# Refining a three-helix minibinder against a SiaC family domain

The target is a SiaC family regulatory phosphoprotein domain-containing protein from a Bacteroidota bacterium.

Target sequence: MEDFVIKSTHRTPYVHLKDGLIQIIGRSIPENPSVFYKLIYDWIVNYSKTMHTHTQIDLNFEYINTISTKWVFNMLKILGKKPEIKDIMKINWYYEEGDDDMAELGKIFKSLVKSPFTFIETEEQPG

Starting binder sequence: QPPRDEDEDEEEEERRRRRRRRRRYRFFFNFGGQVYYAPPGSEDELAFLKELLKAIEAKIARLELNADEDNRAFIELLRPFAEFVRRRIRALQ

Co-folded model of the target and the binder:
């Protein structure tokens, strides 16, 4: 599968999709979440139809709105429906030091998925 | 509009940094165009959390009226959010 990259904006995250790696990083408050996330969702659906030896998923949100969270959760559910992916995919959830709400969101995701799920605390950024 | 000087720039940057820190304790919910947030420790936190909980519960009720696969997944996500908000409310009372 070819690499698929979306550059970040003030309202939409950086996205990098390739065999073995799914990264979504930044701020997710798009004006139209369905338009933004459909591109990623379609890639994930196609990805789930093939065999993979490893899948790392990096989720690193400075903040995220509710509709975006729904799309991210739905993408994880599609991957988790494939036993050959579910048991070997690894989800890394990043949150900044002191961001209790983002850490709690990660705990909610972990409780709802059955795949390996790791929390990574990062330093608080000044700006 | 008055021009900014170096002292004002530094003070404004510190205020922006503090606002960003407070925002990181709250995530945004958008239900029909409204943005729900309040920093932890703000004067409005309890009132905000009660309004947020009402909005989450109303959304769940609406989704339950048409519970297809997508809506059931959304309800599955929203229920733990509601419980988290309830825990926060209890901690502030």
């Amino acid at each position: 599968m070819e690499d698929f990259v979306i550059k970040s904006t003030h309202r939409t995250p950086y996205v990098h999709l390739k065999d073995g790696l799914i990264q979504i990083i930044g701020r997710s408050i798009p004006e139209n979440p369905s338009v933004f996330y459909k591109l990623i969702y379609d890639w994930i659906v196609n990805y789930s139809k093939t065999m993979h030896t490893h899948t790392q998923i990096d989720l690193n949100f400075e903040y995220i709105n509710t509709i975006s969270t729904k799309w991210v959760f739905n993408m994880l559910k599609i991957l988790g429906k494939k036993p050959e992916i579910k048991d070997i995919m690894k989800i890394n959830w990043y949150y900044e030091e002191g961001d209790d709400d983002m850490a709690e969101l990660g705990k909610i995701f972990k409780s709802l998925v059955k795949s390996p799920f790791t929390f990574i605390e990062t330093e608080e950024q000044p700006g | 509009q008055p021009p900014r000087d170096e002292d004002e720039d530094e003070e404004e940057e510190e205020r922006r940094r503090r606002r960003r820190r407070r925002r990181r304790y709250r995530f945004f919910f958008n239900f029909g165009g409204q943005v729900y947030y309040a920093p932890p420790g703000s004067e409005d936190e309890l009132a905000f959390l009660k309004e947020l909980l009402k909005a989450i519960e109303a959304k769940i009720a609406r989704l339950e009226l048409n519970a297809d696969e997508d809506n059931r997944a959304f309800i599955e996500l929203l229920r733990p959010f509601a419980e988290f908000v309830r825990r926060r409310i209890r901690a502030l009372q």

Every structure here is a prediction, and each verdict on binding is read from the predicted interface; nothing has been measured.

## The binder's 26–31 loop and the helix 3 residues around it

The first step makes two replacements, F28Y in the loop and A73P in helix 3. In the starting design, the binder's F28 packs against the target's Y63, while A73 makes only slight contact with the target's F73, N74 and K77. The F28Y and A73P variant is predicted to bind the target worse, so the start remains the running best. Neither new side chain is placed reliably enough to read its contacts. Proline generally fits poorly inside a helix, which may be part of the cause, but the two changes cannot be separated.

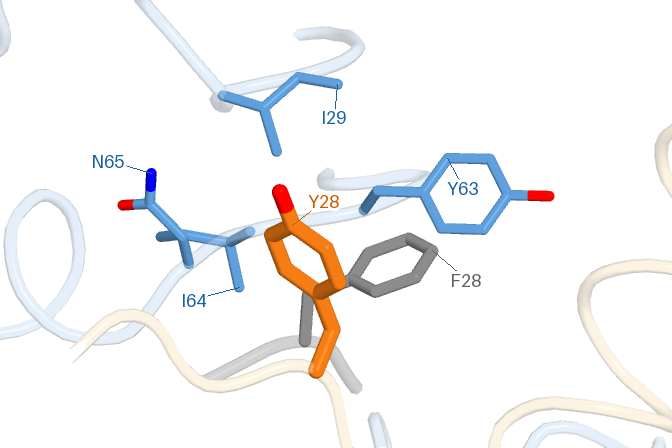
Close-up of F28Y, with the old side chain in gray, the new one in orange and the target's I29, Y63, I64 and N65 in blue. These views use one predicted model apiece and draw its polar contacts as dashes; only those that persist from model to model count as bonds in the text.

The next step is a single replacement, R88K. R88 sits in the binder's helix 3 and forms a salt bridge with the target's D101. The likely effect of R88K is that predicted binding gets neither stronger nor weaker, and the replacement is not kept. K88 forms the same salt bridge, probably because lysine carries the same positive charge. Nearby, the binder's F84 gains packing on D101, while its F74 loses contact with the target's I67.

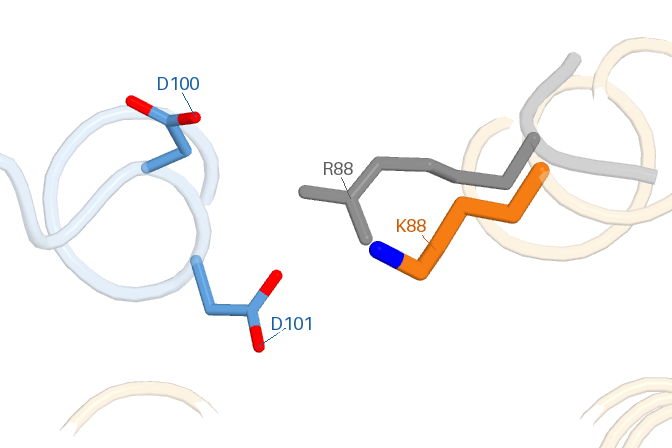
Close-up of R88K beside the target's D100 and D101.

F31Y comes next, at the end of the binder's loop. F31 has no lasting contact with the target in the running best. Predicted binding to the target after F31Y: unchanged, tentatively, and F31 stays. Y31 finds no lasting contact either, so the added hydroxyl has nothing evident to act on. The one recorded gain is elsewhere, where the binder's F84 packs on the target's D101.

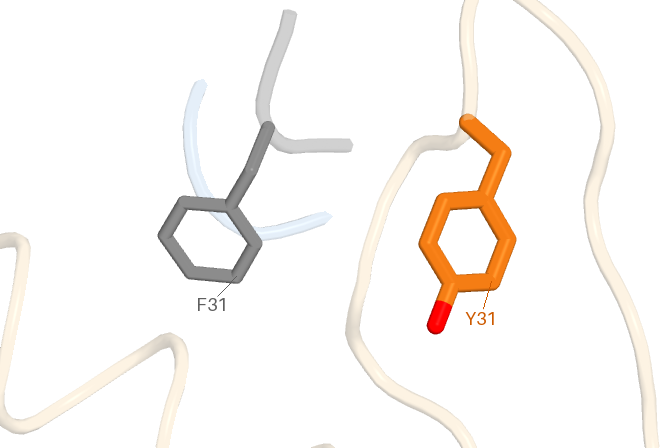
Close-up of F31Y, with the old binder laid onto the new pose and no target residue close enough to be drawn.

Another step pairs R26K in the loop with R88L in helix 3. Both arginines form salt bridges with the target's D101. When R26K and R88L are introduced into the running best, predicted binding to the target holds steady, and neither is carried forward. The binder shifts its pose. K26 now packs on the target's Y63 and D99, forms a salt bridge with D99, and makes a hydrogen bond to D101 through its backbone; L88 has no lasting contact. The positive charge kept at position 26 may make up for the one lost at 88.

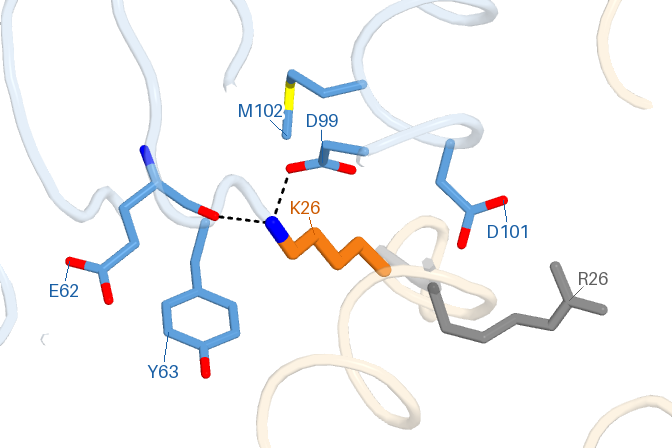
Close-up of R26K with the target's E62, Y63, D99, D101 and M102.

F28I returns to position 28 with a single replacement. As before, F28 packs on the target's Y63. The F28I variant is predicted to bind the target better, and it becomes the running best. I28 packs on the target's I29, Y63, I64 and N65, and its backbone hydrogen-bonds with the backbones of I64 and T66. Elsewhere on the binder, R22 packs on the target's E124 and its side chain hydrogen-bonds to the backbone of Q125, and R26 hydrogen-bonds to Y63; F27 loses its packing on D101. A compact, nonpolar side chain seems to suit this spot, which is itself partly nonpolar.

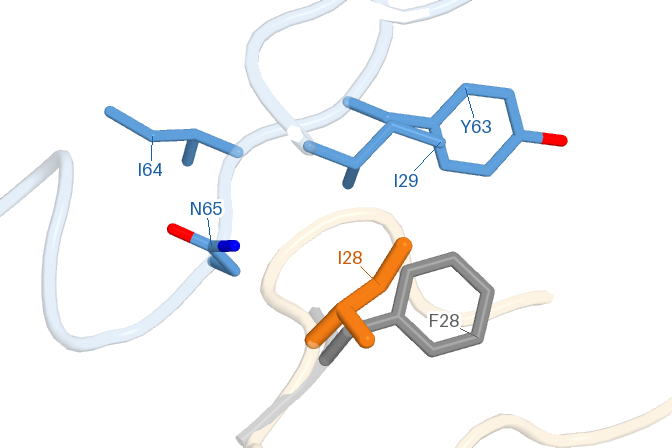
Close-up of F28I with the target's I29, Y63, I64 and N65.

## The middle of helix 3

F74T tests a helix 3 residue that packs on the target's T66 and K70. The likely effect of F74T is that predicted binding gets much weaker, so F74 stays. T74 has no reliable placement, so its new contacts cannot be read. Threonine is smaller and more polar than phenylalanine, and it probably cannot replace the aromatic surface that F74 offers.

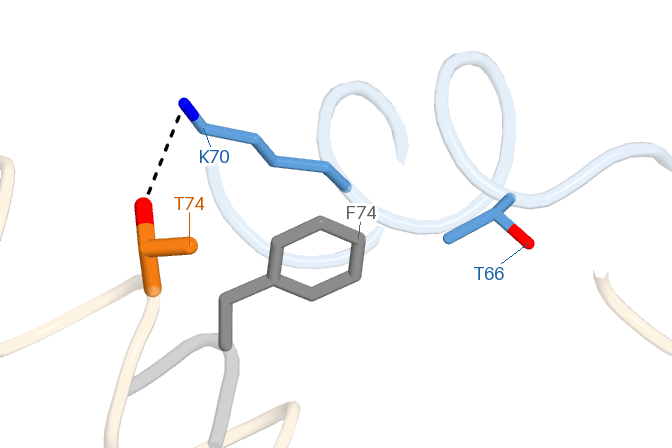
Close-up of F74T with the target's T66 and K70.

A73N is the next replacement, one position earlier on the helix. In the running best, A73 packs on the target's F73. Predicted binding to the target after A73N: unchanged, tentatively, and the replacement is set aside. N73 still packs on the target's F73, adds packing on K77, and hydrogen-bonds to N74 and K77. Asparagine's polar side chain can plausibly make those bonds, yet they bring no predicted gain by themselves. The binder's R22 also loses its packing on E124.

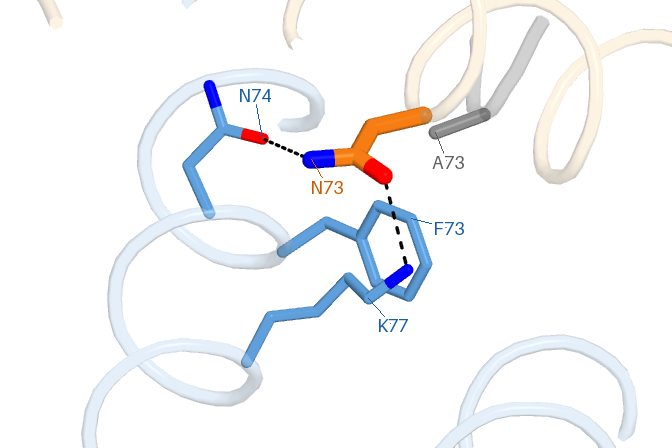
Close-up of A73N with the target's F73, N74 and K77.

## Where the loop and helix 3 meet the target's acidic edge

Y25F and E76I are made together. The binder's Y25, at the start of the loop, packs on the target's D101; its E76, in helix 3, packs on the target's L112. When Y25F and E76I are introduced into the running best, predicted binding to the target declines sharply, and both are dropped. F25 loses D101 and only grazes Y63, whereas I76 keeps L112 and adds the target's F73. The binder's R22 loses its contacts with E124 and Q125, and R26 its hydrogen bond to Y63, although D70 gains a salt bridge with K70 and a hydrogen bond to N74, and F81 gains packing on L105. Losing the polar hydroxyl at 25 may hurt, but these contacts do not fully explain so large a drop or divide the blame.

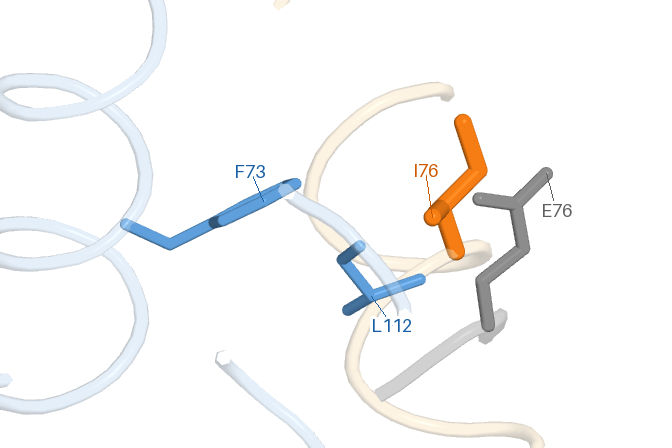
Close-up of E76I with the target's F73 and L112.

F27L and R87E form the next pair. The binder's F27 packs on the target's I64, N65, T66, T69 and L105, with a backbone hydrogen bond to D101; its R87 forms a salt bridge with E104. The F27L and R87E variant is predicted to bind the target far worse, and the running best is unchanged. L27 packs only on D101 and L105 and loses the backbone hydrogen bond, while E87 has no lasting contact. R22 and R26 again lose the contacts they lost in the previous step, though F81 gains packing on T69 and L105. Placing a negative charge opposite the negative E104 is a plausible cost, but the share due to F27L remains unknown.

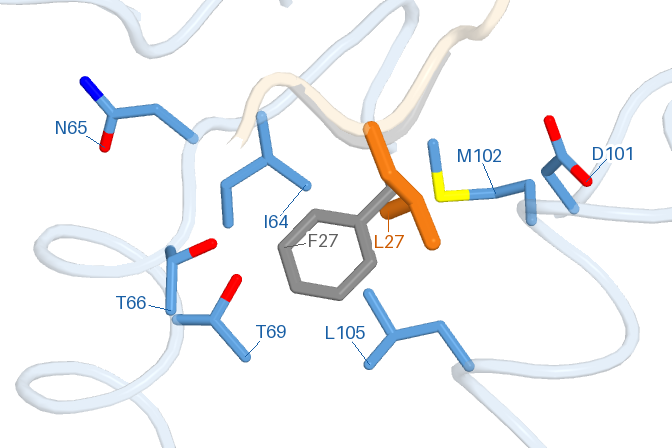
Close-up of F27L with the target's I64, N65, T66, T69, D101, M102 and L105.

F27I is then combined with A73N. The old residues are as described: F27 spread over I64, N65, T66, T69 and L105 with its backbone bonded to D101, and A73 packed on the target's F73. The likely effect of F27I with A73N is that predicted binding gets stronger, and the pair becomes the running best. I27 keeps the backbone hydrogen bond and packs on D101 and L105. N73 packs on F73 and K77 and hydrogen-bonds to N74 and K77. The binder's D70 also gains a salt bridge with K70 and a hydrogen bond to N74, and E76 packs on F73. Since A73N alone changed nothing, the gain probably depends on F27I, alone or in combination; the smaller side chain touches less of the target, so packing does not explain it.

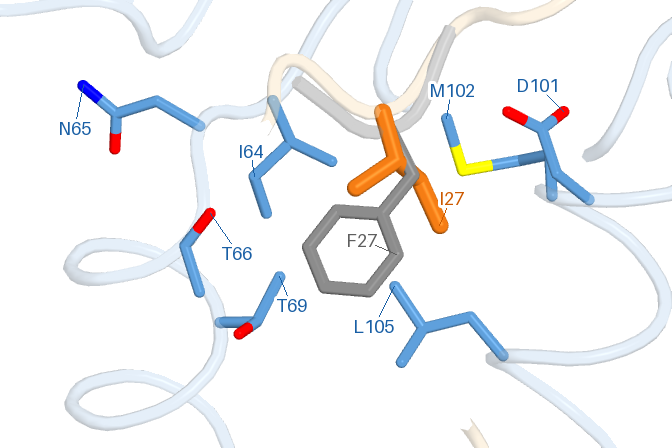
Close-up of F27I with the target's I64, N65, T66, T69, D101, M102 and L105.

F74W and E76K return to helix 3. The binder's F74 packs on the target's T66, I67 and K70; its E76 packs on F73 and L112 and forms a salt bridge with K77. Predicted binding to the target after F74W and E76K: unchanged, tentatively, and neither is kept. W74 holds T66 and K70 but loses I67. K76 keeps L112 but places a positive charge close to the target's K77, and the hydrogen bonds from D70 and N73 disappear. Tryptophan's large aromatic surface may preserve enough packing to offset these losses.

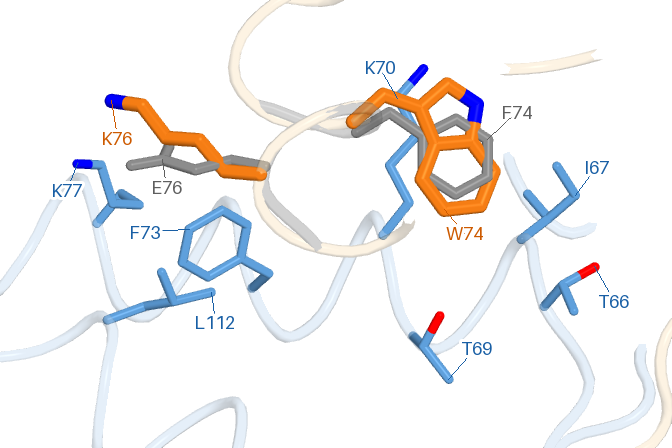
Close-up of F74W and E76K with the target's T66, I67, T69, K70, F73, K77 and L112.

N30V and P80G change the loop and helix 3 at once. The binder's N30 makes a hydrogen bond to the target's T66 through its backbone, and P80 packs on I108. When N30V and P80G are introduced into the running best, predicted binding to the target improves, and both are carried forward. V30 keeps the same backbone bond, and G80 barely reaches I108. The binder's F81 now packs on T69 and L105, while I28 loses I29 and N73 loses its hydrogen bonds to N74 and K77. The added nonpolar packing by F81 may contribute, but the gain belongs to the pair as tested.

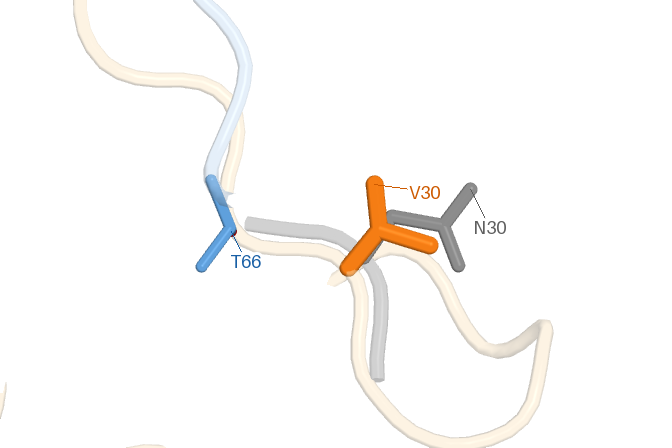
Close-up of N30V with the target's T66.

P3R, near the binder's N-terminus, is paired with F81L in helix 3. P3 has no lasting contact with the target, while F81 packs on T69, L105 and I108. The P3R and F81L variant is predicted to bind the target about as well, and the running best stands. R3 remains without contact, and L81 packs on I108 alone. Leucine is still nonpolar, which may be enough here.

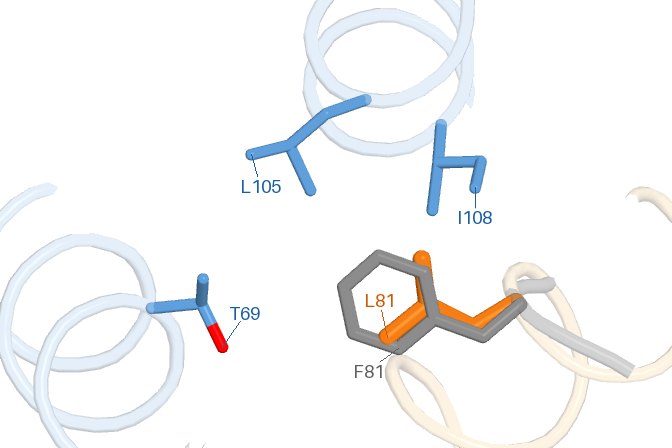
Close-up of F81L with the target's T69, L105 and I108.

## Position 28 beside the target's Y63

I28E is a single replacement in the loop. The binder's I28 packs on the target's Y63 and N65, and its backbone hydrogen-bonds to I64 and T66. The likely effect of I28E is that predicted binding gets weaker, so I28 stays. E28 keeps all of those contacts, but the binder's R26 loses its hydrogen bond to Y63 and F84 loses its packing on D100. A negative charge is probably a poor substitute for a nonpolar side chain in this spot.

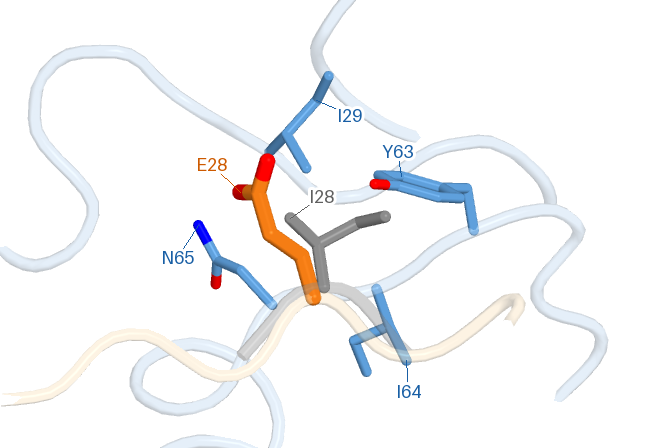
Close-up of I28E with the target's I29, Y63, I64 and N65.

## The binder's N-terminal segment and helix 1

D5R reverses a charge in helix 1, at a residue without lasting contact with the target. Predicted binding to the target after D5R: unchanged, tentatively, and D5 stays. R5 makes no lasting contact either, which fits a position outside the interface.

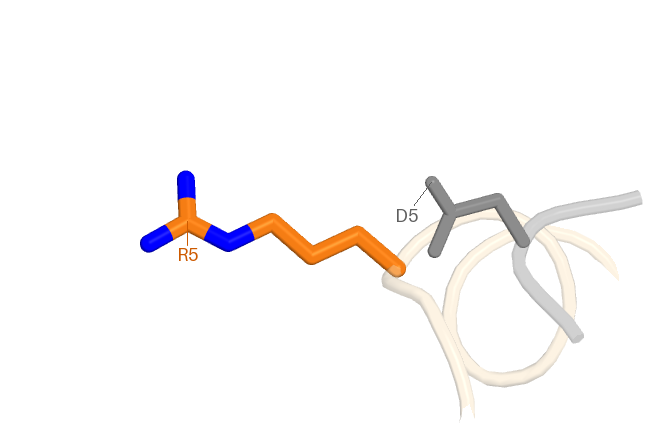
Close-up of D5R, with the old binder laid onto the new pose and no target residue close enough to be drawn.

D5R is then combined with R22H, also in helix 1. Neither D5 nor R22 has a lasting contact in the running best; the links from R22 to E124 and Q125 seen earlier are absent. When D5R and R22H are introduced into the running best, predicted binding to the target holds steady, and neither is kept. R5 and H22 make no lasting contact, so there is little at the interface to change.

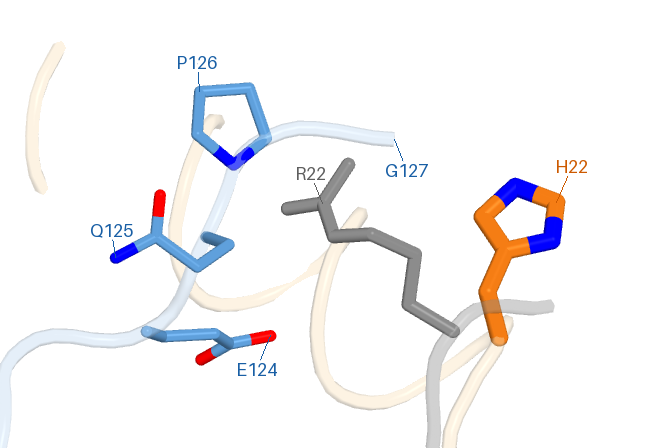
Close-up of R22H with the target's E124, Q125, P126 and G127.

P2L replaces a residue near the binder's N-terminus that does not touch the target. The P2L variant is predicted to bind the target about as well, and it is not adopted. L2 also stays clear of the target. The binder's F84 loses its packing on D100, with no visible cost to the prediction.

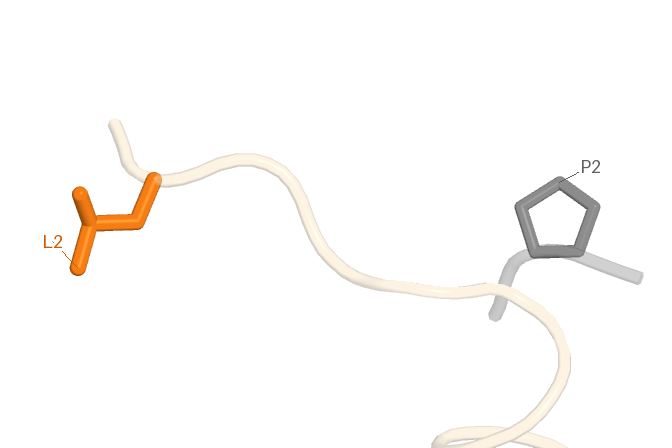
Close-up of P2L, with the old binder laid onto the new pose and no target residue close enough to be drawn.

## The complete interface

The overall best is the design that gained N30V and P80G, which also carries F28I, F27I and A73N. It is predicted to bind far better than the start.

Final binder sequence: QPPRDEDEDEEEEERRRRRRRRRRYRIIFVFGGQVYYAPPGSEDELAFLKELLKAIEAKIARLELNADEDNRNFIELLRGFAEFVRRRIRALQ

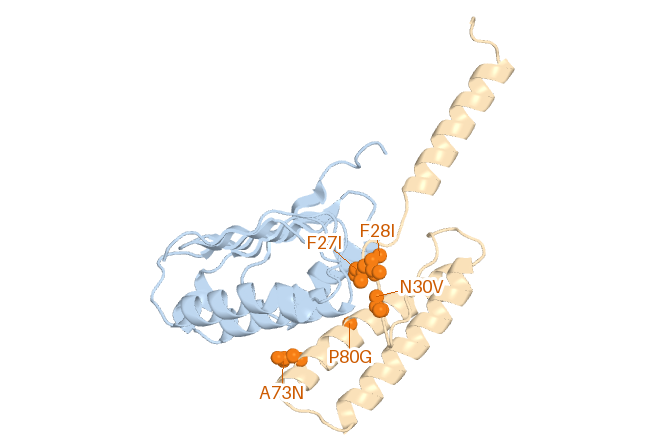
The whole final complex, with the target in pale blue, the binder in pale orange and the side chains that differ from the start as orange spheres.

## What this target wants from a binder

The predictions favor a loop that pairs with the target through its backbone and carries small nonpolar side chains. At position 28, isoleucine is the clearest lesson: it helps alone, and glutamate in its place hurts. Tyrosine there also did badly, though only alongside A73P. Isoleucine at 27 looks favorable, with the caveat that it was tested with A73N; leucine at 27 was tested only with a charge reversal at 87. Position 30 bonds through its backbone, and valine is compatible with that.

On helix 3, position 74 needs a large aromatic side chain. Phenylalanine serves well, threonine is strongly disfavored, and tryptophan is tolerated in the one pairing tried. Positions 77 and 81 supply nonpolar packing toward the target's F73, L105 and I108; leucine at 81 appears acceptable, while 77 was never varied. Asparagine at 73 is tolerated, and proline there is best avoided on general helix chemistry.

Charge should complement the target. Its acidic E96, D99, D101 and E104 favor positive side chains at binder positions 26 and 87, and its K81 suits the binder's E69, though that last pairing was not tested. Lysine can stand in for arginine at 88. A negative charge at 87 is a risk, as is losing the tyrosine at 25, although each was tried only with a second change. Replacements at positions 2 and 5, away from the interface, have no predicted effect, so effort is better spent on the loop and helix 3.